# Mutating a nanobody against an HRDC domain-containing protein

The target is an HRDC domain-containing protein from Lactococcus formosensis.

Target sequence: MNRGLLKMRRLSGGCFAFGLSGDGLAHLLNPKPLLAQPPEFSRADILRFEQELTLFEQLRVWRSHATRRLRERYLGLQVFEVATNFILKRIAHERPHTMEDLDDYGLSEEVLKNYGKEILELIHEAD

Starting nanobody, numbered sequentially along the chain: EVQLVESGGGVVQPGGSLRLSCVASRIIKRLKAMAWYRQTPGNQRDWLATIISERNKLYADSVKGRFTVSRDNAKNTVYLQMNSLRPEDTALYYCRDEVGDYWGQGTLVTVSS

Here is the predicted structure of the unmutated complex.
């Protein structure tokens, strides 16, 4: 995507090495933060994270099958061309509930038309 | 360690039915996406069905309408109901965890008179 590529070039040749920035390096060198204790997560927070991870993993399996099906028409299609991991993680976290909401995530018209209902069904069952 | 154990295979006449079971070890706390495959000698494993969630089930064209995948989360078990069996359904049947890429050892189904 042209806008994403421009942001990457501006920051660095490998700009999504943000995790390799000075801030990321500092955290890796001293994983125990300078703060006294990391915050505790509630049971509700842990459950929400586990549900989000579960939905993300289900979406990855869905993407694999959708990609295989689409390869009948688009030779050499890669899974990230159907949906990037970033898009799937956003979907798993934010849980759009309508086709109108889902349209804002950067999925192609081909993917939305053919698979939007499947994605929404997975989200609905995760609720 | 993760273990998947298939059962329910056997010998059945053409037109008959069988139900296969796959029990996942308790290390897999939650079934996420589970699949069934089958294999004949000298061939690659053929995908048959995947259950991603209770409402999201996928089938290969060769078994659509005859096979049904389902699961019981309380028993950590996935099922394959096979109806209208044909001699060409004779194969070793495998359960797979598609998230973790774990396989069972298989259960043999023979469709013969």
């Amino acid at each position: 995507m042209n806008r994403g590529l421009l942001k990457m070039r501006r920051l660095s040749g490998g700009c999504f090495a943000f995790g390799l920035s000075g801030d990321g390096l500092a955290h890796l060198l001293n994983p125990k933060p300078l703060l006294a204790q990391p915050p505790e997560f509630s049971r509700a927070d842990i459950l929400r994270f586990e549900q989000e991870l579960t939905l993300f993993e289900q979406l990855r399996v869905w993407r694999s099958h959708a990609t295989r099906r689409l390869r009948e028409r688009y030779l050499g299609l890669q899974v990230f061309e159907v949906a990037t991991n970033f898009i799937l993680k956003r979907i798993a976290h934010e849980r759009p509930h309508t086709m109108e909401d889902l349209d804002d995530y950067g999925l192609s018209e081909e993917v939305l038309k053919n698979y939007g209902k499947e994605i929404l069904e997975l989200i609905h069952e995760a609720d | 360690e993760v273990q998947l154990v298939e059962s329910g295979g056997g010998v059945v006449q053409p037109g008959g039915s069988l139900r296969l079971s796959c029990v996942a070890s308790r290390i897999i706390k939650r079934l996420k996406a589970m699949a069934w495959y089958r294999q004949t000698p000298g061939n690659q494993r053929d995908w048959l069905a995947t259950i991603i969630s209770e409402r999201n089930k996928l089938y290969a064209d060769s078994v659509k309408g005859r096979f049904t995948v389902s699961r019981d989360n309380a028993k950590n078990t996935v099922y394959l109901q096979m109806n209208s069996l044909r001699p060409e359904d004779t194969a070793l049947y495998y359960c797979r965890d598609e998230v973790g890429d774990y396989w069972g050892q298989g259960t043999l189904v023979t469709v013969s008179s």

Nothing here is measured: every structure and every effect on binding is a computed prediction.

## Step 1: I52N

With I52N, the nanobody likely ranks far below the starting design as a binder. Its I52, in CDR2, packs against the target's Q58, V61, W62 and L122 and makes a backbone hydrogen bond with Q58. The asparagine variant has no reliable placement on the target, probably because a polar amide suits this largely hydrophobic patch poorly. The starting design remains the parent sequence, the best so far and the basis for the next mutation.

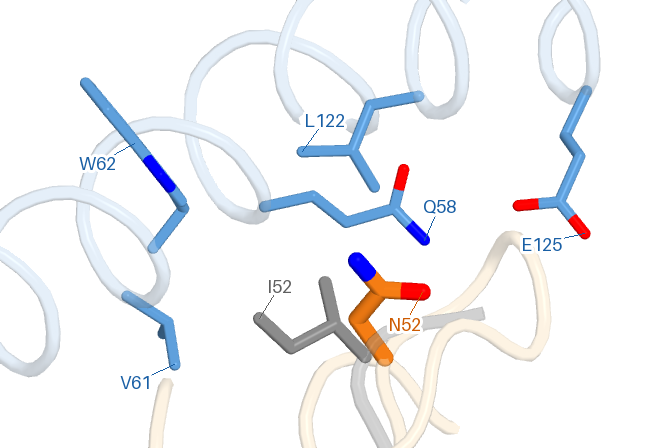
I52N laid onto the parent's pose, with the old side chain gray, the new one orange and target residues, including Q58, V61, W62 and L122, blue. These views use one predicted model apiece and draw its polar contacts as dashes; the discussion ignores those that don't recur across predictions.

## Step 2: K32L+E98L

Introduce K32L+E98L and the prediction is a steep decline in binding. In the parent, K32 of CDR1 packs and forms a salt bridge with target E57, and makes a backbone hydrogen bond with target Q58. E98 of CDR3 rests on target V61 and hydrogen-bonds to H65. Leucine side chains can form neither salt bridges nor hydrogen bonds, which may be why no dependable pose emerges. The two effects cannot be separated, and both mutations are dropped.

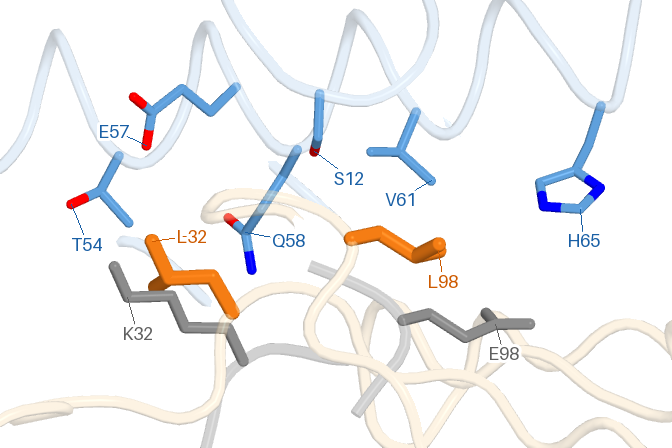
K32L+E98L near target residues E57, Q58, V61 and H65.

## Step 3: N56D

N56D is expected to weaken binding greatly. The binder's N56, in CDR2, lies against target L122, whereas the aspartate variant cannot be positioned with confidence. The shape hardly changes, so charge is the likely cause: a carboxylate would sit beside a leucine and near the target's acidic E118, E121 and E125. The parent keeps N56.

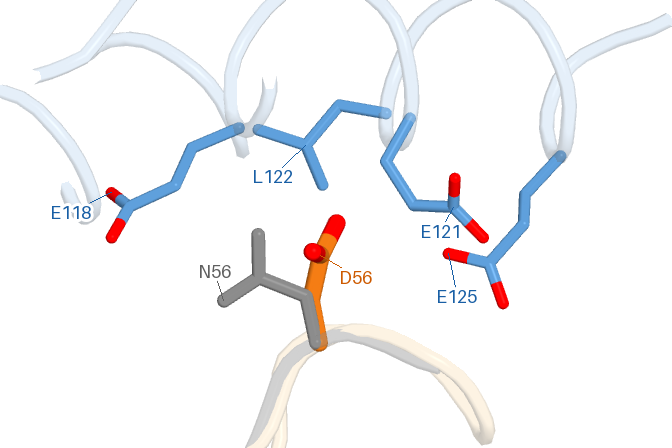
N56D laid onto the parent's pose, near target E118, E121, L122 and E125.

## Step 4: S53L

Put simply, S53L is predicted to make this binder hold the target far less tightly. S53 of CDR2 hydrogen-bonds to target E125, and with leucine there the binding pose becomes uncertain. A small hydroxyl is a natural partner for a carboxylate, so the lost bond, the added bulk or both may be responsible. Serine stays.

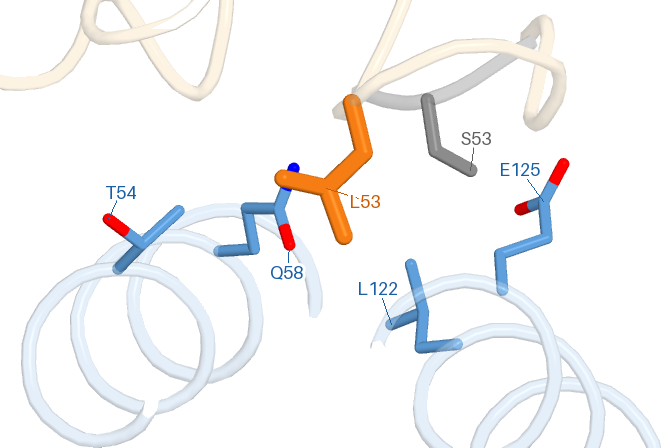
S53L laid onto the parent's pose, near target Q58, L122 and E125.

## Step 5: R30V

With R30V, the nanobody likely binds about as well as the parent sequence. R30 of CDR1 forms a salt bridge with target E50 and a hydrogen bond with target T54. Valine makes no lasting contact, although the binder's K32 now packs against T54. The arginine's interactions appear dispensable, perhaps because water competes well for exposed polar groups. The mutation brings no gain and is not kept.

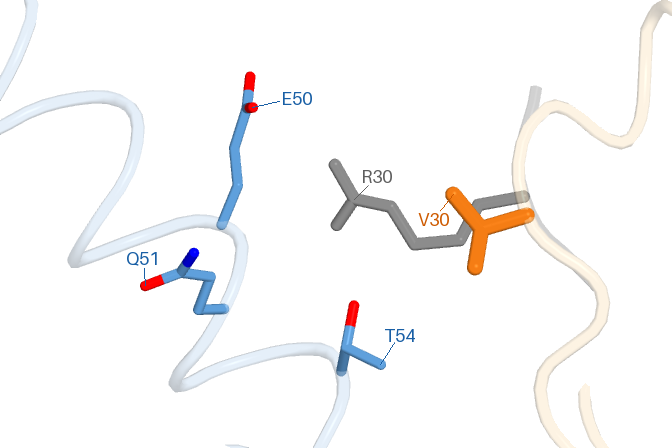
R30V near target E50, Q51 and T54.

## Step 6: R55Y+E98S

Introduce R55Y+E98S and predicted binding falls sharply. R55 of CDR2 lies along target E121 and E125, with a backbone hydrogen bond to E125, while the binder's E98 contacts target V61 and H65. The double mutant has no trustworthy pose. Tyrosine removes a positive charge from an acidic neighborhood, and serine may be too short to replace glutamate, but either change could be responsible. The parent is unchanged.

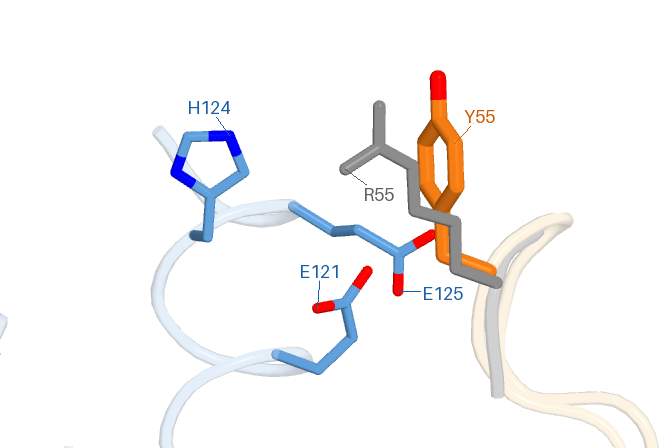
R55Y laid onto the parent's pose, near target E121, H124 and E125.

## Step 7: A33P

A33P is expected to strengthen binding. A33 of CDR1 touches only target V61, while proline packs against both V61 and Q58. The binder's L31 also gains a backbone hydrogen bond with Q58. In exchange, binder residues K32 and I52 lose their backbone bonds to Q58, and K32 loses its salt bridge with target E57. The ring's extra nonpolar surface, and perhaps a stiffer loop, seem to outweigh these losses. This variant becomes the parent sequence.

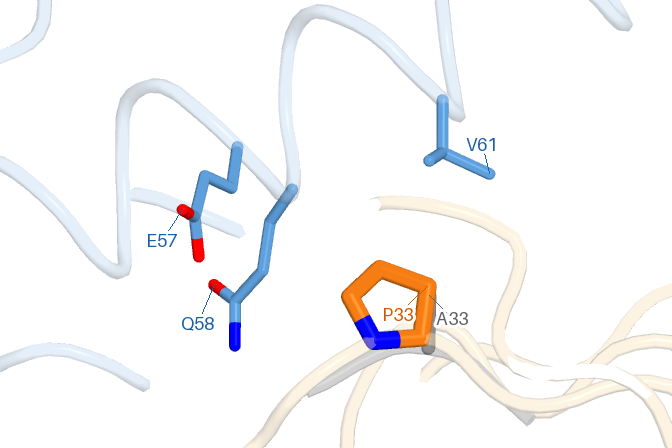
A33P near target E57, Q58 and V61.

## Step 8: V99Y

In the prediction, V99Y makes the binder cling to the target much less tightly. V99 of CDR3 packs against target E57, but the tyrosine variant finds no convincing placement. A large aromatic ring may not fit where the compact valine meets the target helix. Valine is retained.

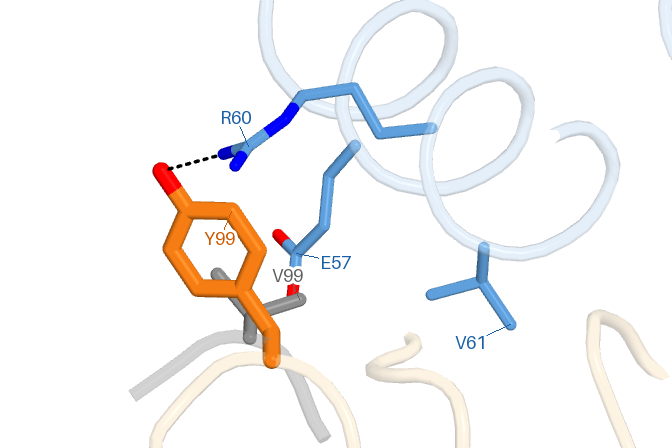
V99Y near target E57, R60 and V61.

## Step 9: L31N

With L31N, the nanobody likely ranks alongside the parent sequence as a binder. L31 of CDR1 packs against target T54 and makes a backbone hydrogen bond with target Q58. Asparagine gives up the packing but keeps the bond, suggesting that the main chain matters more here than the leucine side chain. The mutation is not carried forward.

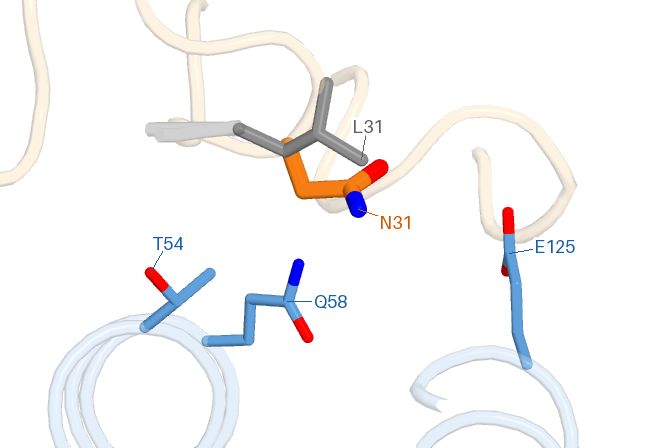
L31N near target T54, Q58 and E125.

## Step 10: G100D

Introduce G100D and the result is an improvement in predicted binding. Neither glycine nor aspartate at this CDR3 position touches the target consistently, so the contacts do not explain the gain. Replacing a flexible glycine could steady the loop, but that is conjecture. G100D joins A33P in the parent sequence.

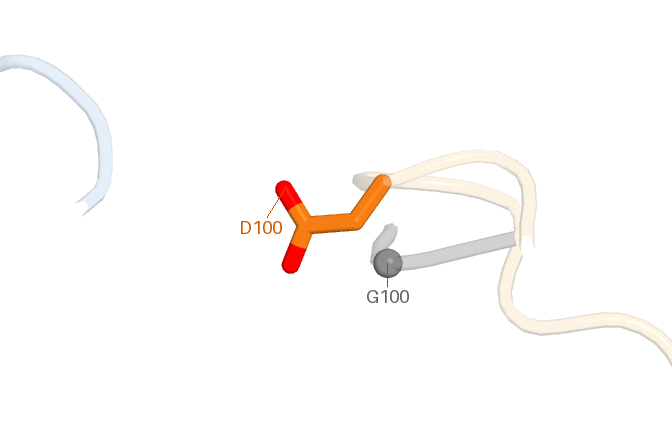
G100D, with no target residue close enough to be drawn.

## Step 11: L31G+N56L

L31G+N56L is expected to strengthen binding greatly. The binder's G31 keeps the backbone hydrogen bond with target Q58, which needs no side chain. Where its N56 touches only target L122, L56 packs against both L122 and E118. Nearby, the binder's I52 gains a backbone bond to Q58 and packing against target V61, and its R55 forms a salt bridge with target E121.

Leucine plausibly suits L122 and the hydrocarbon part of E118, a reading that also fits the predicted loss with charged aspartate in step 3. Glycine may let CDR1 settle differently. Neither mutation is tested alone, so the gain belongs to the pair, and both enter the parent sequence.

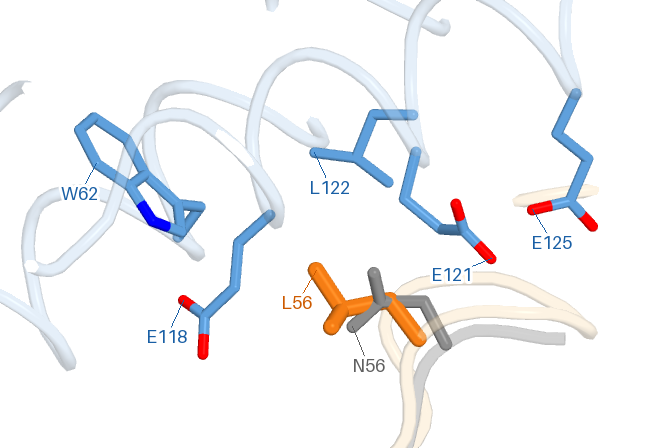
N56L near target W62, E118, E121, L122 and E125.

## Step 12: E54R+E98Q

Put simply, E54R+E98Q is predicted to loosen the binder's grip considerably. E54 of CDR2 makes a backbone hydrogen bond with target E125, whereas arginine only grazes that residue despite its complementary charge. In CDR3, Q98 preserves the glutamate's packing on target V61 and hydrogen bond to H65. The visible loss is at position 54, but removing the charge at 98 could also matter. Neither mutation is kept.

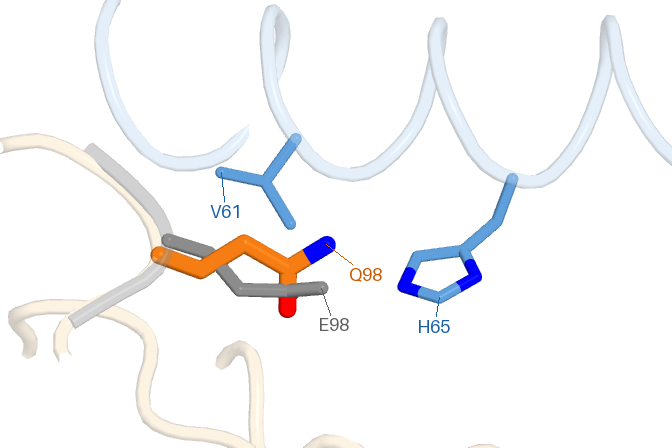
E98Q near target V61 and H65.

## Step 13: I52T

With I52T, the nanobody likely binds far more weakly than the parent sequence. Threonine still touches target Q58 and L122, but loses isoleucine's packing against V61 and W62 and the backbone bond to Q58. The salt bridge from binder R55 to target E121 also disappears. Threonine branches as isoleucine does, yet is shorter and more polar, so it probably underfills the hydrophobic patch. I52 stays.

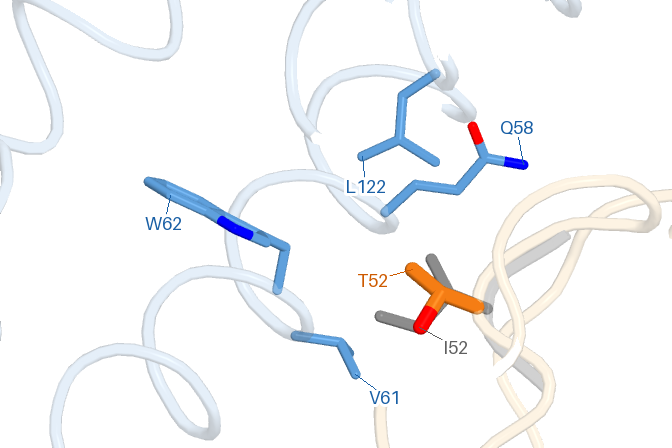
I52T near target Q58, V61, W62 and L122.

## Step 14: R55H

Introduce R55H and there is no appreciable shift in predicted binding. Histidine gives up arginine's salt bridge with target E121 but packs against E121 and E125. It keeps the backbone hydrogen bond to E125 and adds a side-chain bond to the same residue, which may offset the loss. The parent retains R55.

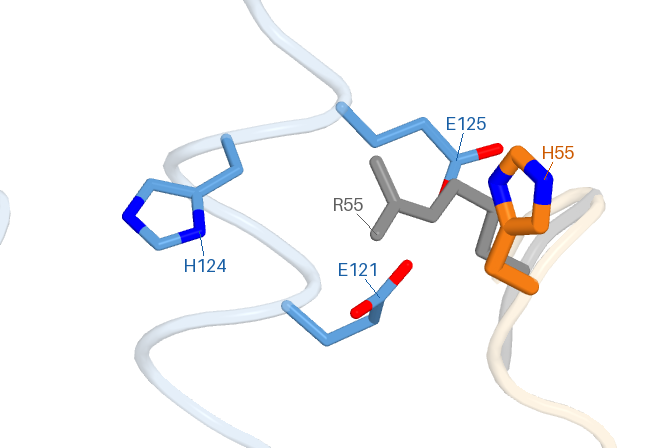
R55H near target E121, H124 and E125.

## Step 15: R55S

R55S is expected to leave binding about the same. Serine loses both the salt bridge with target E121 and the packing on target E125, but hydrogen-bonds to E125 through its backbone and its hydroxyl. Together with histidine, it suggests that bonding to E125 matters more here than length or positive charge. Charge loss at 55 is therefore an unlikely sole explanation for step 6. The parent is again unchanged.

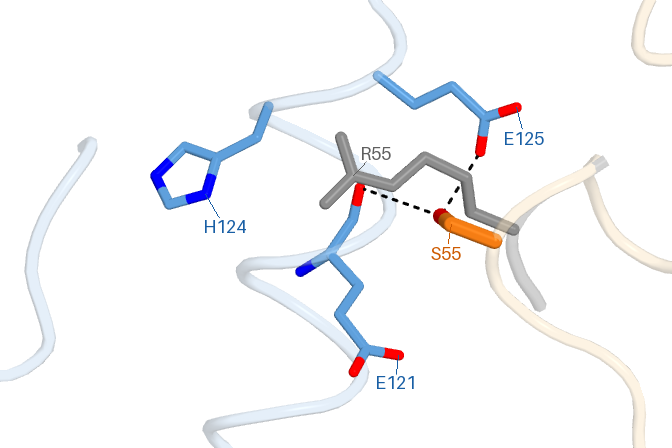
R55S near target E121, H124 and E125.

## Step 16: I52W

In the prediction, I52W makes this binder hold the target far less tightly. Tryptophan packs against target V61, W62, H65 and L122, but loses isoleucine's contacts with Q58, and the pose shifts. The binder's R30 gains a backbone bond to Q58 and a salt bridge with target E125, and its S53 packs against E125. However, backbone bonds are lost from binder G31 to Q58 and from binder E54 and R55 to E125. The ring appears too large to leave the loops seated as before, and the mutation is dropped.

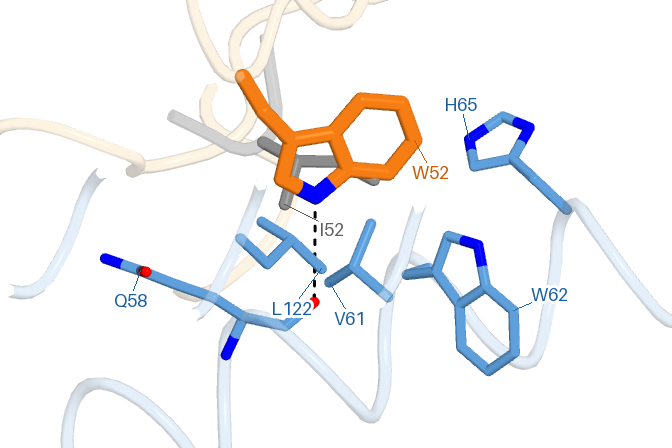
I52W near target Q58, V61, W62, H65 and L122.

## The final design: L31G+A33P+N56L+G100D

The best design is the parent sequence from step 11. It has a confidently modelled interface and is predicted to bind far better than the starting nanobody.

Final sequence: EVQLVESGGGVVQPGGSLRLSCVASRIIKRGKPMAWYRQTPGNQRDWLATIISERLKLYADSVKGRFTVSRDNAKNTVYLQMNSLRPEDTALYYCRDEVDDYWGQGTLVTVSS

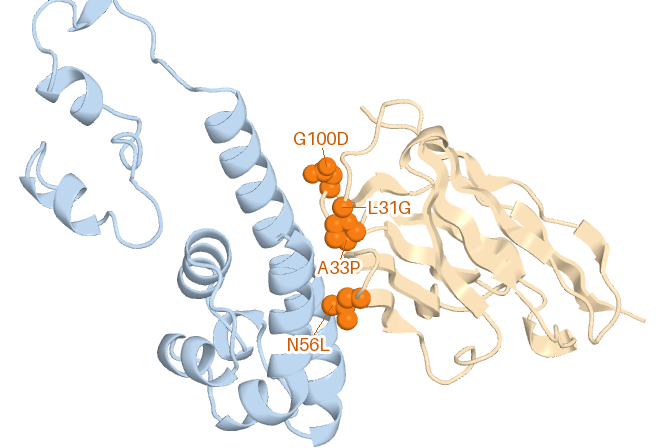
The whole final complex, with the target pale blue, the binder pale orange and the side chains that differ from the start as orange spheres.

## What the predictions favor against this target

The predictions favor a medium-sized hydrophobic side chain on the helical patch formed by target Q58, V61, W62 and L122. Isoleucine at binder position 52 serves best among those tried, with polar and bulkier replacements all faring far worse. Beside it, they favor proline at 33 against target Q58 and V61, and leucine at 56 against target E118 and L122, the latter tested only together with glycine at 31.

Around this core, they favor preserving hydrogen bonds. Target Q58 engages the binder's backbone at 31 and 52, while target E125 engages the S53 hydroxyl and the backbone at 54 and 55. Binder position 55 accepts arginine, histidine or serine, and the side chains at 30 and 31 also show some latitude.

In CDR3, compact V99 suits target E57, and D100 is favored without a direct contact. E98 is prudent to keep against target V61 and H65, although it is never changed alone. The binder's W47, T50 and L58 also meet H65, and its K29 forms a salt bridge with E57, but these positions are untested.

The predictions argue against a negative charge at binder position 56, leucine at 53, and large aromatic rings at 52 or 99.